Interviewer: A tryptophan sits on a strand of our target, a DUF4279 domain-containing protein from Pseudomonadaceae, and the binder is a nanobody.

The target sequence is MSNSKSIRLSLRLWGEEINHELITNTLGLKPSLSYERGYVKTLSSGKTTIPKDLGIWVYEKNVESTLEHELDSLLSSLADKQLKNIESVQIAILDIYLGLSDEDSSLTDSYECRIDNASLLRLGNLGIDVRITVS

The starting nanobody is DVQLQESGGGSVQAGGSLTLSCTASGLFHKPALMGWYRQAPGKERELIATISSLGRTNYKDSVQGRFIITRDNTGDNTKSTVTLQMNRLKPEDTAVYYCNTVDRYNFQRTWGQGTRVTVSS

Folding the sequences together gives this model.
């Protein structure tokens, strides 16, 4: 297992007046991170970050099966729970994090993730952008 | 660089209507959020209406039901247009109206030059 590639999904919902409780209850998903507009983080130096213009609600999950299966499950649920009707959500992004093992000894090995036509259609209908990060 | 072109401002009698338009150009991708803010003399700039790439709208309470924001995402990724239809205008709506975009990836805001709206009693 130390040589395996990993995939992490992160659903990120933003809004100027994001309603964290409504989102959590409507989607039935426990957020890994949430804050409201105006959030400021105090750094170890004692300085503060610039206040956030948008609040955020984030749900994260490690992909335990295939990406295709996990996407089908997640996107179907978001459509069924009517994510589009949650007024406080103004922006939605699905981040896909692809982790490469340090023990990958071959530069010719491919790292393949597949998003099928049905998932692409649902992403479009839900207004969800995909962002892919390889690390 | 992203450029915003606002149009449609002017003078109107109370009870009248105006339509503001803003075209964002120089884009590599459609903005996550587009909207309108206004600033009356001596006051802070305030949010009036926003519309997301999902088509979800948000309005300031005082304009709810009178103003309609719409967004045209058709065409290529280099342009996006937002429109604000302002109905039943009141003298307190007199301000400079600014178009605004929020970038999809870094959430940086870009502001227009502003277009003046004057509503006479």
């Amino acid at each position: 297992m130390s040589n395996s590639k990993s995939i992490r999904l992160s659903l990120r919902l933003w809004g100027e007046e994001i309603n964290h409780e409504l989102i959590t209850n409507t989607l039935g998903l426990k957020p890994s991170l949430s804050y409201e507009r105006g959030y400021v983080k105090t750094l170890s130096s004692g300085k503060t970050t610039i206040p956030k213009d948008l609040g955020i609600w984030v749900y994260e999950k490690n992909v335990e099966s295939t990406l295709e299966h996990e996407l089908d499950s997640l996107l179907s649920s978001l459509a069924d729970k009517q994510l589009k009707n949650i007024e406080s959500v103004q922006i939605a992004i699905l981040d896909i994090y692809l982790g490469l093992s340090d023990e990958d000894s071959s530069l010719t090995d491919s790292y393949e993730c597949r998003i099928d036509n049905a998932s692409l259609l649902r992403l479009g209908n839900l207004g969800i952008d995909v962002r892919i990060t390889v690390s | 660089d992203v450029q915003l072109q606002e149009s449609g401002g002017g003078s109107v009698q109370a009870g009248g209507s105006l339509t503001l338009s803003c075209t964002a150009s120089g884009l590599f991708h459609k903005p996550a959020l587009m909207g309108w803010y206004r600033q009356a003399p001596g006051k802070e700039r305030e949010l009036i209406a926003t519309i997301s790439s999902l088509g979800r709208t948000n309005y300031k309470d005082s304009v709810q039901g009178r103003f309609i924001i719409t967004r045209d995402n058709t065409g290529d990724n280099t342009k996006s247009t937002v429109t604000l239809q302002m109905n039943r205008l009141k003298p307190e709506d007199t301000a400079v109206y600014y178009c605004n975009t929020v970038d999809r990836y870094n959430f940086q805001r870009t502001w227009g030059q502003g277009t003046r709206v004057t509503v006479s009693s």

How should we read what follows?

Designer: Every structure and every effect on binding here is computed, not measured. Numbering runs sequentially along each chain, without an antibody scheme, and substitutions are always in the binder.

Interviewer: Take valine in place of Ala32 with glutamate in place of Ser52. In CDR1, Ala32 rests against the target's Ile91; in CDR2, Ser52 touches its Gln90 and hydrogen-bonds to that residue's backbone.

Designer: Predicted binding is reduced, and no reliable pose emerges. Both new side chains are larger and may crowd the target's strand, but neither can be blamed individually.

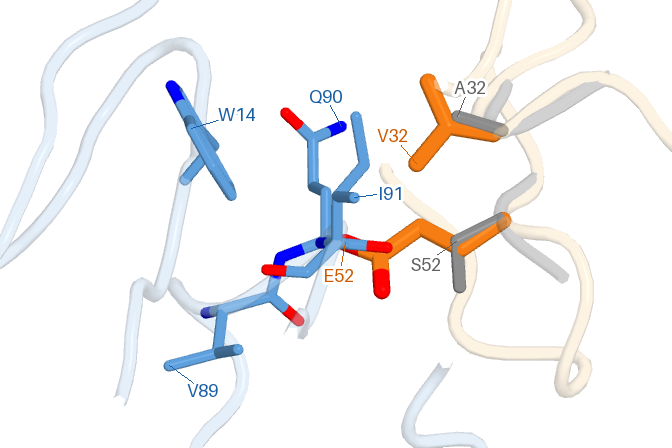
Valine at 32 and glutamate at 52, laid onto the earlier pose near the target's Trp14, Gln90 and Ile91, with old side chains gray, new ones orange and target residues blue. Only one of the repeated predictions is pictured each time, with dashes for its possible hydrogen bonds; the discussion ignores those that don't recur across predictions.

Interviewer: What about aspartate in place of Phe107? That CDR3 ring lies against the target's Trp14, Leu54, Ile91 and Ile93.

Designer: The design is less likely to bind, by the model, which cannot place it with confidence. A short, charged carboxylate is probably a poor partner for that hydrophobic patch.

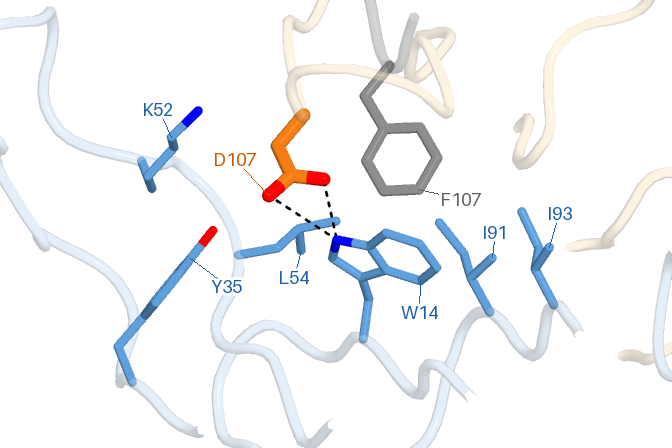
Aspartate in place of Phe107, with the target's Trp14, Leu54, Ile91 and Ile93.

Interviewer: Arg109, also in CDR3, forms salt bridges with the target's Glu16 and Asp53. What does histidine in its place do?

Designer: The modelled interaction gets weaker, leaving the pose uncertain. Histidine is shorter and mostly neutral, so it likely cannot serve both acids.

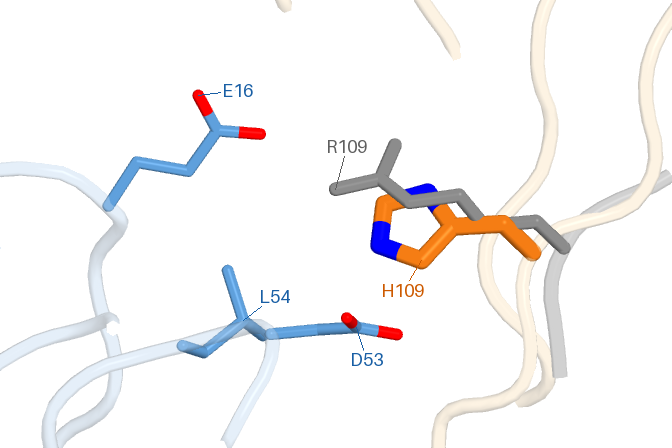
Histidine in place of Arg109, near the target's Glu16 and Asp53.

Interviewer: And histidine in place of Leu33, a CDR1 residue that leans on the target's Gln90?

Designer: Predicted binding is reduced, with no dependable pose to inspect. A flat, polar ring may fit this spot less well than a branched hydrocarbon. The starting sequence remains the working design.

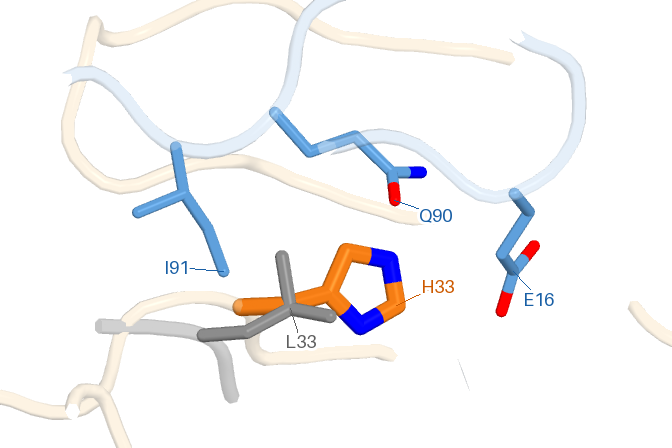
Histidine in place of Leu33, near the target's Gln90 and Ile91.

Interviewer: Arg104 in CDR3 lies against the target's Asp129 and forms a salt bridge with it. Suppose we have isoleucine in place of Arg104.

Designer: That is more likely to bind, by the model, and becomes the working design. Ile104 contacts the target's Ile93 and Asp129, and its backbone hydrogen-bonds to Arg131, while the binder's Phe107 loses touch with Ile91. The salt bridge appears dispensable; a shorter side chain may let the loop settle against the strand.

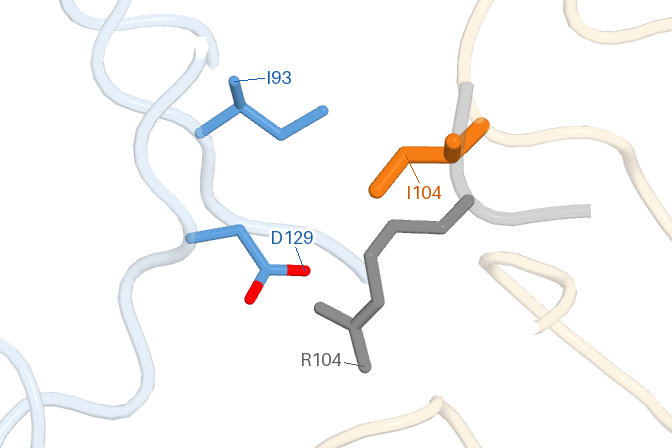
Isoleucine in place of Arg104, with the target's Ile93 and Asp129.

Interviewer: How about alanine in place of Leu33, the neighbour of the target's Gln90?

Designer: The modelled interaction gets weaker, and the binder finds no convincing position. Taken with histidine, this suggests that both leucine's size and its nonpolar character matter.

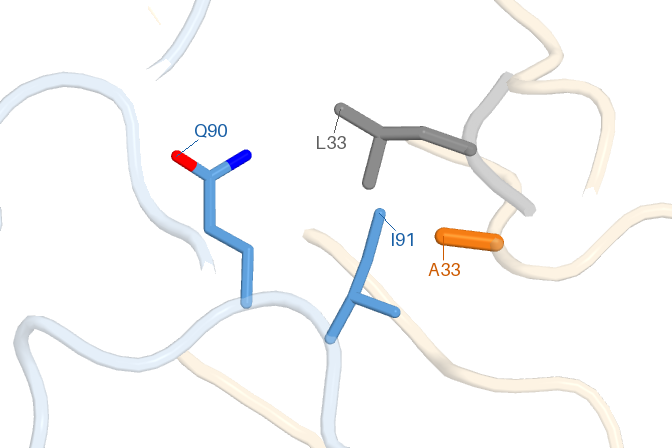
Alanine in place of Leu33, beside the target's Gln90 and Ile91.

Interviewer: Tyr105 in CDR3 rests on the target's Arg131. What happens with proline in place of Tyr105?

Designer: Predicted binding is reduced, and the pose is unresolved. Proline removes the aromatic ring, restricts the backbone and lacks an amide hydrogen, any of which could disturb the loop here.

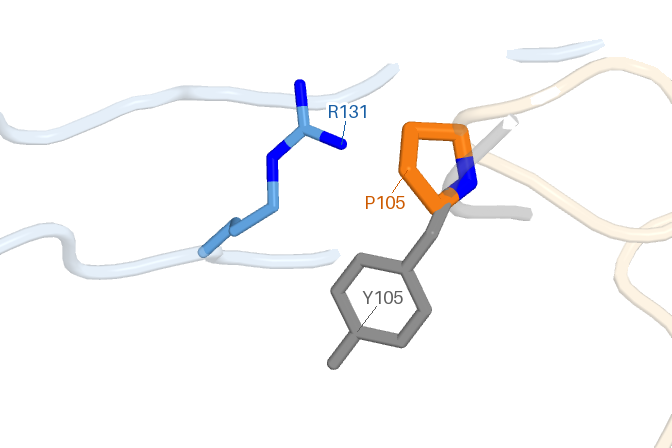
Proline in place of Tyr105, beside the target's Arg131.

Interviewer: Consider glycine in place of Leu54 together with isoleucine in place of Phe107. The binder's Leu54, in CDR2, touches the target's Gly127 and Ile128. Phe107 now touches the target's Trp14, Leu54 and Ile93.

Designer: The modelled interaction gets much stronger, and both substitutions enter the working design. Gly54 only grazes Gly127, while Ile107 keeps the target's Trp14 and Leu54. The binder's Asn58 gains a hydrogen bond to the backbone of Val89, and its Val102 meets Ile91. Shedding bulk may let the surfaces seat better, though the credit cannot be divided between the two.

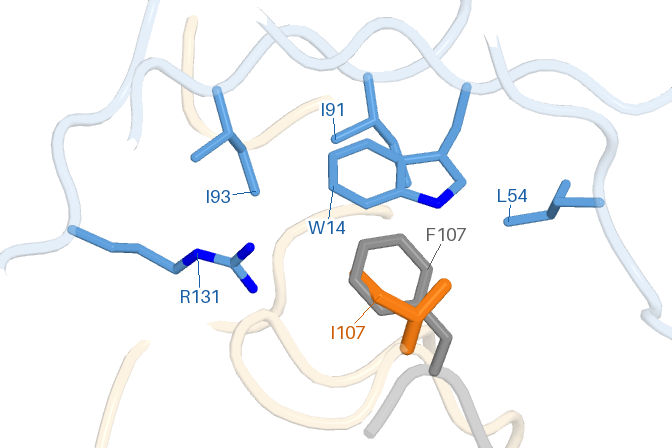
Isoleucine in place of Phe107, with the target's Trp14, Leu54, Ile91 and Ile93.

Interviewer: Ala32 still sits against the target's Ile91. What of tyrosine in place of Ala32?

Designer: That design is far less likely to bind, by the model. Tyrosine touches Ile91 and Asp129 and hydrogen-bonds to the backbone of Ala92, but the pose shifts. Although the binder's Ile104 gains contact with Arg131, its Leu33 leaves Gln90 and Ile91, and its Thr50 loses a hydrogen bond to Gln90. The ring seems too large for the original fit.

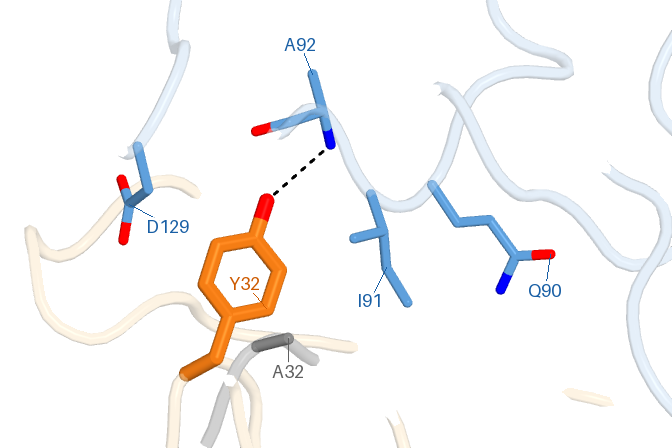
Tyrosine in place of Ala32, with the target's Gln90, Ile91, Ala92 and Asp129.

Interviewer: And tyrosine in place of Ser52, which by now only brushes the target's Gln90?

Designer: Predicted binding is sharply reduced. The ring reaches Ile91 and Ala92, with hydrogen bonds to Asp129 and the Ala92 backbone. Meanwhile the binder's Arg56 and Asn58 both come off Gln90, and Asn58 loses its bond to Val89. Bulk here probably pushes the rest of CDR2 out of position.

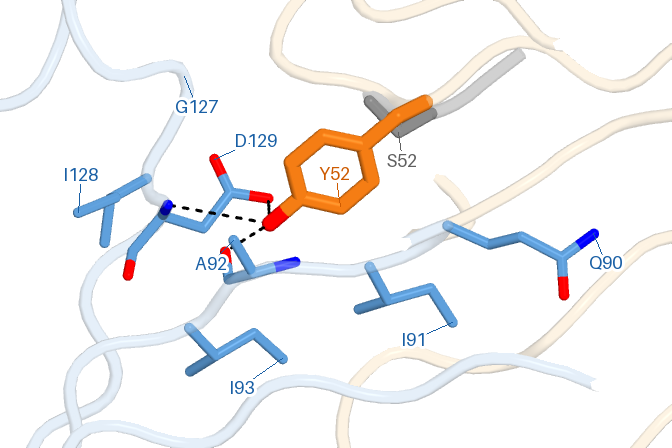
Tyrosine in place of Ser52, with the target's Gln90, Ile91, Ala92 and Asp129.

Interviewer: Asn58 in CDR2 touches the target's Gln90 and hydrogen-bonds to the backbones of Glu87 and Val89. What does arginine in place of Asn58 bring?

Designer: Predicted binding is essentially unchanged, so asparagine stays. Arginine keeps the Gln90 contact but neither hydrogen bond, and the binder's Arg56 slips off Val89. Those bonds apparently contribute little.

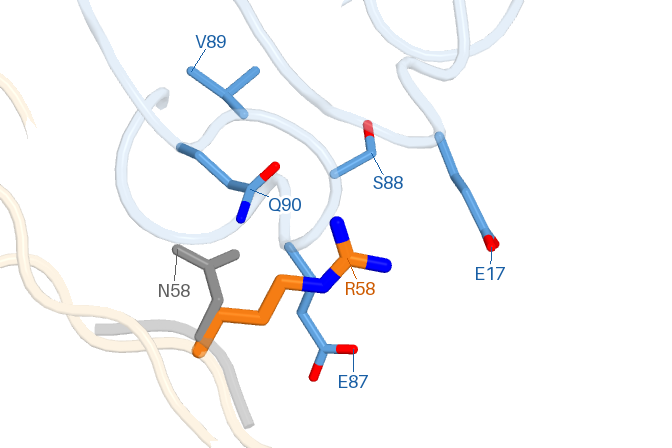
Arginine in place of Asn58, near the target's Glu87, Val89 and Gln90.

Interviewer: Then phenylalanine in place of Arg56? This CDR2 arginine lies along the target's Lys84, Val89 and Gln90, and hydrogen-bonds to the Lys84 backbone.

Designer: Predicted binding is improved, and the working design takes Phe56. The ring nestles among the target's Leu83, Lys84, Val89, Ala92 and Gly127. The backbone of the binder's Gly54 now bonds to Lys84, while Asn58 loses its bond to Glu87. This largely nonpolar pocket plausibly prefers an aromatic ring to a positive charge next to lysine.

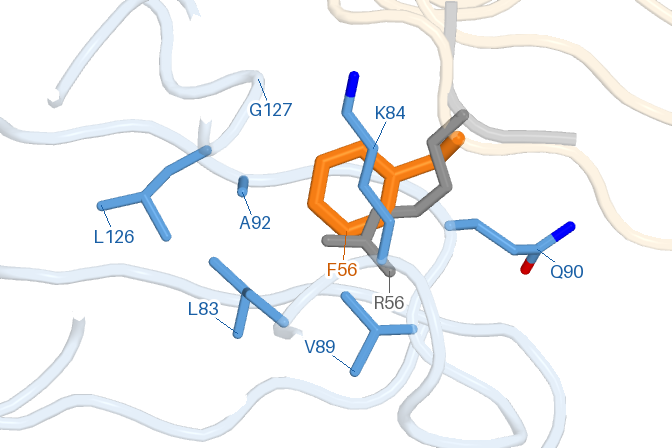
Phenylalanine in place of Arg56, among the target's Leu83, Lys84, Val89, Ala92 and Gly127.

Interviewer: With Asn58 still against the target's Gln90, how does threonine in its place fare?

Designer: It is about as likely to bind, by the model, and is not kept. Threonine merely skims Glu87, Val89 and Gln90, another sign that this position is tolerant.

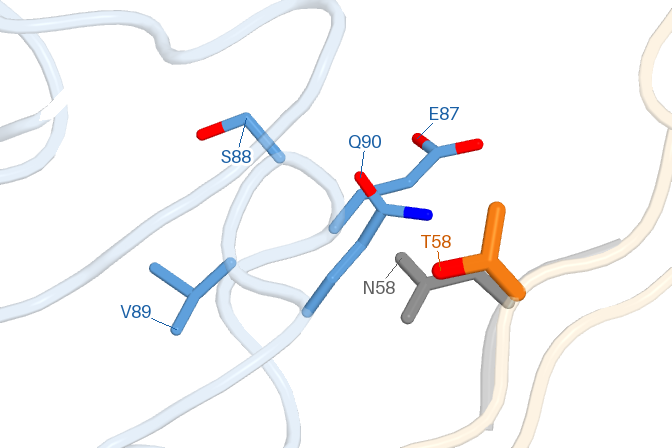
Threonine in place of Asn58, near the target's Glu87, Val89 and Gln90.

Interviewer: What about serine in place of Ile104, which touches the target's Ile93 and Asp129 and bonds through its backbone to Arg131?

Designer: The modelled interaction stays about the same, and isoleucine is retained. Serine gives up the packing but preserves the backbone bond. So the earlier gain may owe more to that bond, or to removing arginine, than to hydrophobic contact.

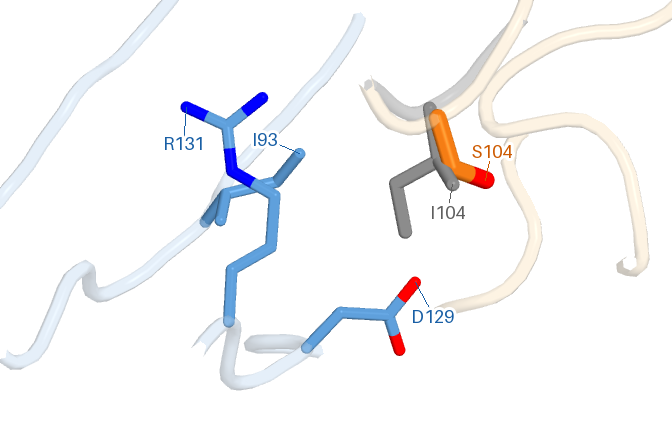
Serine in place of Ile104, with the target's Ile93, Asp129 and Arg131.

Interviewer: Take tyrosine in place of Phe56 with lysine in place of Ile107. Phe56 sits among the target's Leu83, Lys84, Val89, Ala92 and Gly127, and Ile107 rests on its Trp14.

Designer: Predicted binding is more or less unchanged, so neither is adopted. Tyr56 keeps the pocket contacts and adds a hydrogen bond to the backbone of Leu126. Lys107 still touches Trp14 but brings its positive charge near Arg131, and the binder's Tyr105 loses its backbone bond to that arginine. A gain and a loss may cancel, or both may be negligible.

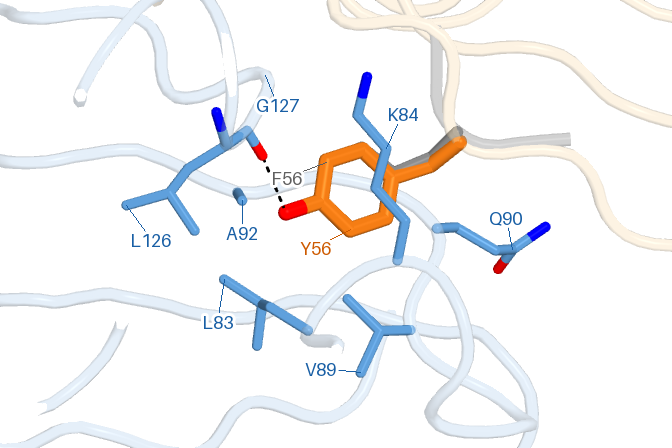
Tyrosine in place of Phe56, with the target's Leu83, Lys84, Val89, Ala92 and Leu126.

Interviewer: Which design comes out best overall?

Designer: The one carrying Gly54, Phe56, Ile104 and Ile107. It is far more likely to bind than the start, by the model, and its interface is confidently predicted.

Its sequence is DVQLQESGGGSVQAGGSLTLSCTASGLFHKPALMGWYRQAPGKERELIATISSGGFTNYKDSVQGRFIITRDNTGDNTKSTVTLQMNRLKPEDTAVYYCNTVDIYNIQRTWGQGTRVTVSS

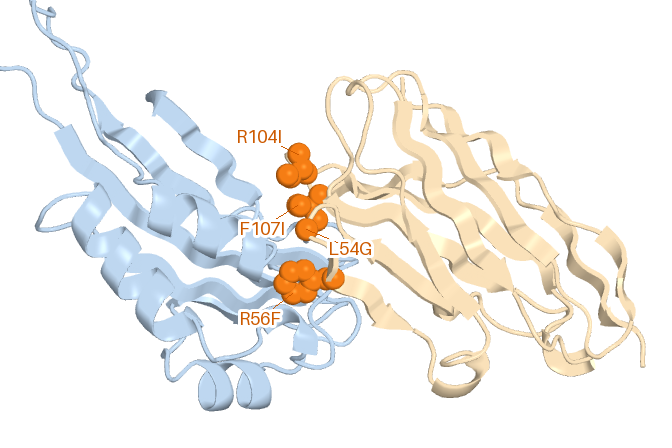
The whole final complex, with the target pale blue, the binder pale orange and side chains that differ from the start as orange spheres.

Interviewer: So what does this target want from a binder?

Designer: The predictions favor an aromatic ring at binder position 56, in the pocket by the target's Leu83 and Val89, and arginine at 109, facing Glu16 and Asp53. At 107 they favor a side chain with enough hydrocarbon to lie on Trp14, with isoleucine there and glycine at 54 supported only as a pair. Along the target's Gln90 and Ile91, they favor leucine at 33 and small residues at 32 and 52; the binder's Thr50 also bonds to Gln90, and its Tyr37 to Glu16, though neither is varied.

At the target's Arg131, they favor backbone hydrogen bonds from CDR3, with tyrosine at 105 and either isoleucine or serine at 104. Position 58 is forgiving. They argue against aspartate at 107, proline at 105, histidine at 109, histidine or alanine at 33, and above all tyrosine at 32 or 52, where new contacts come at the expense of the surrounding fit.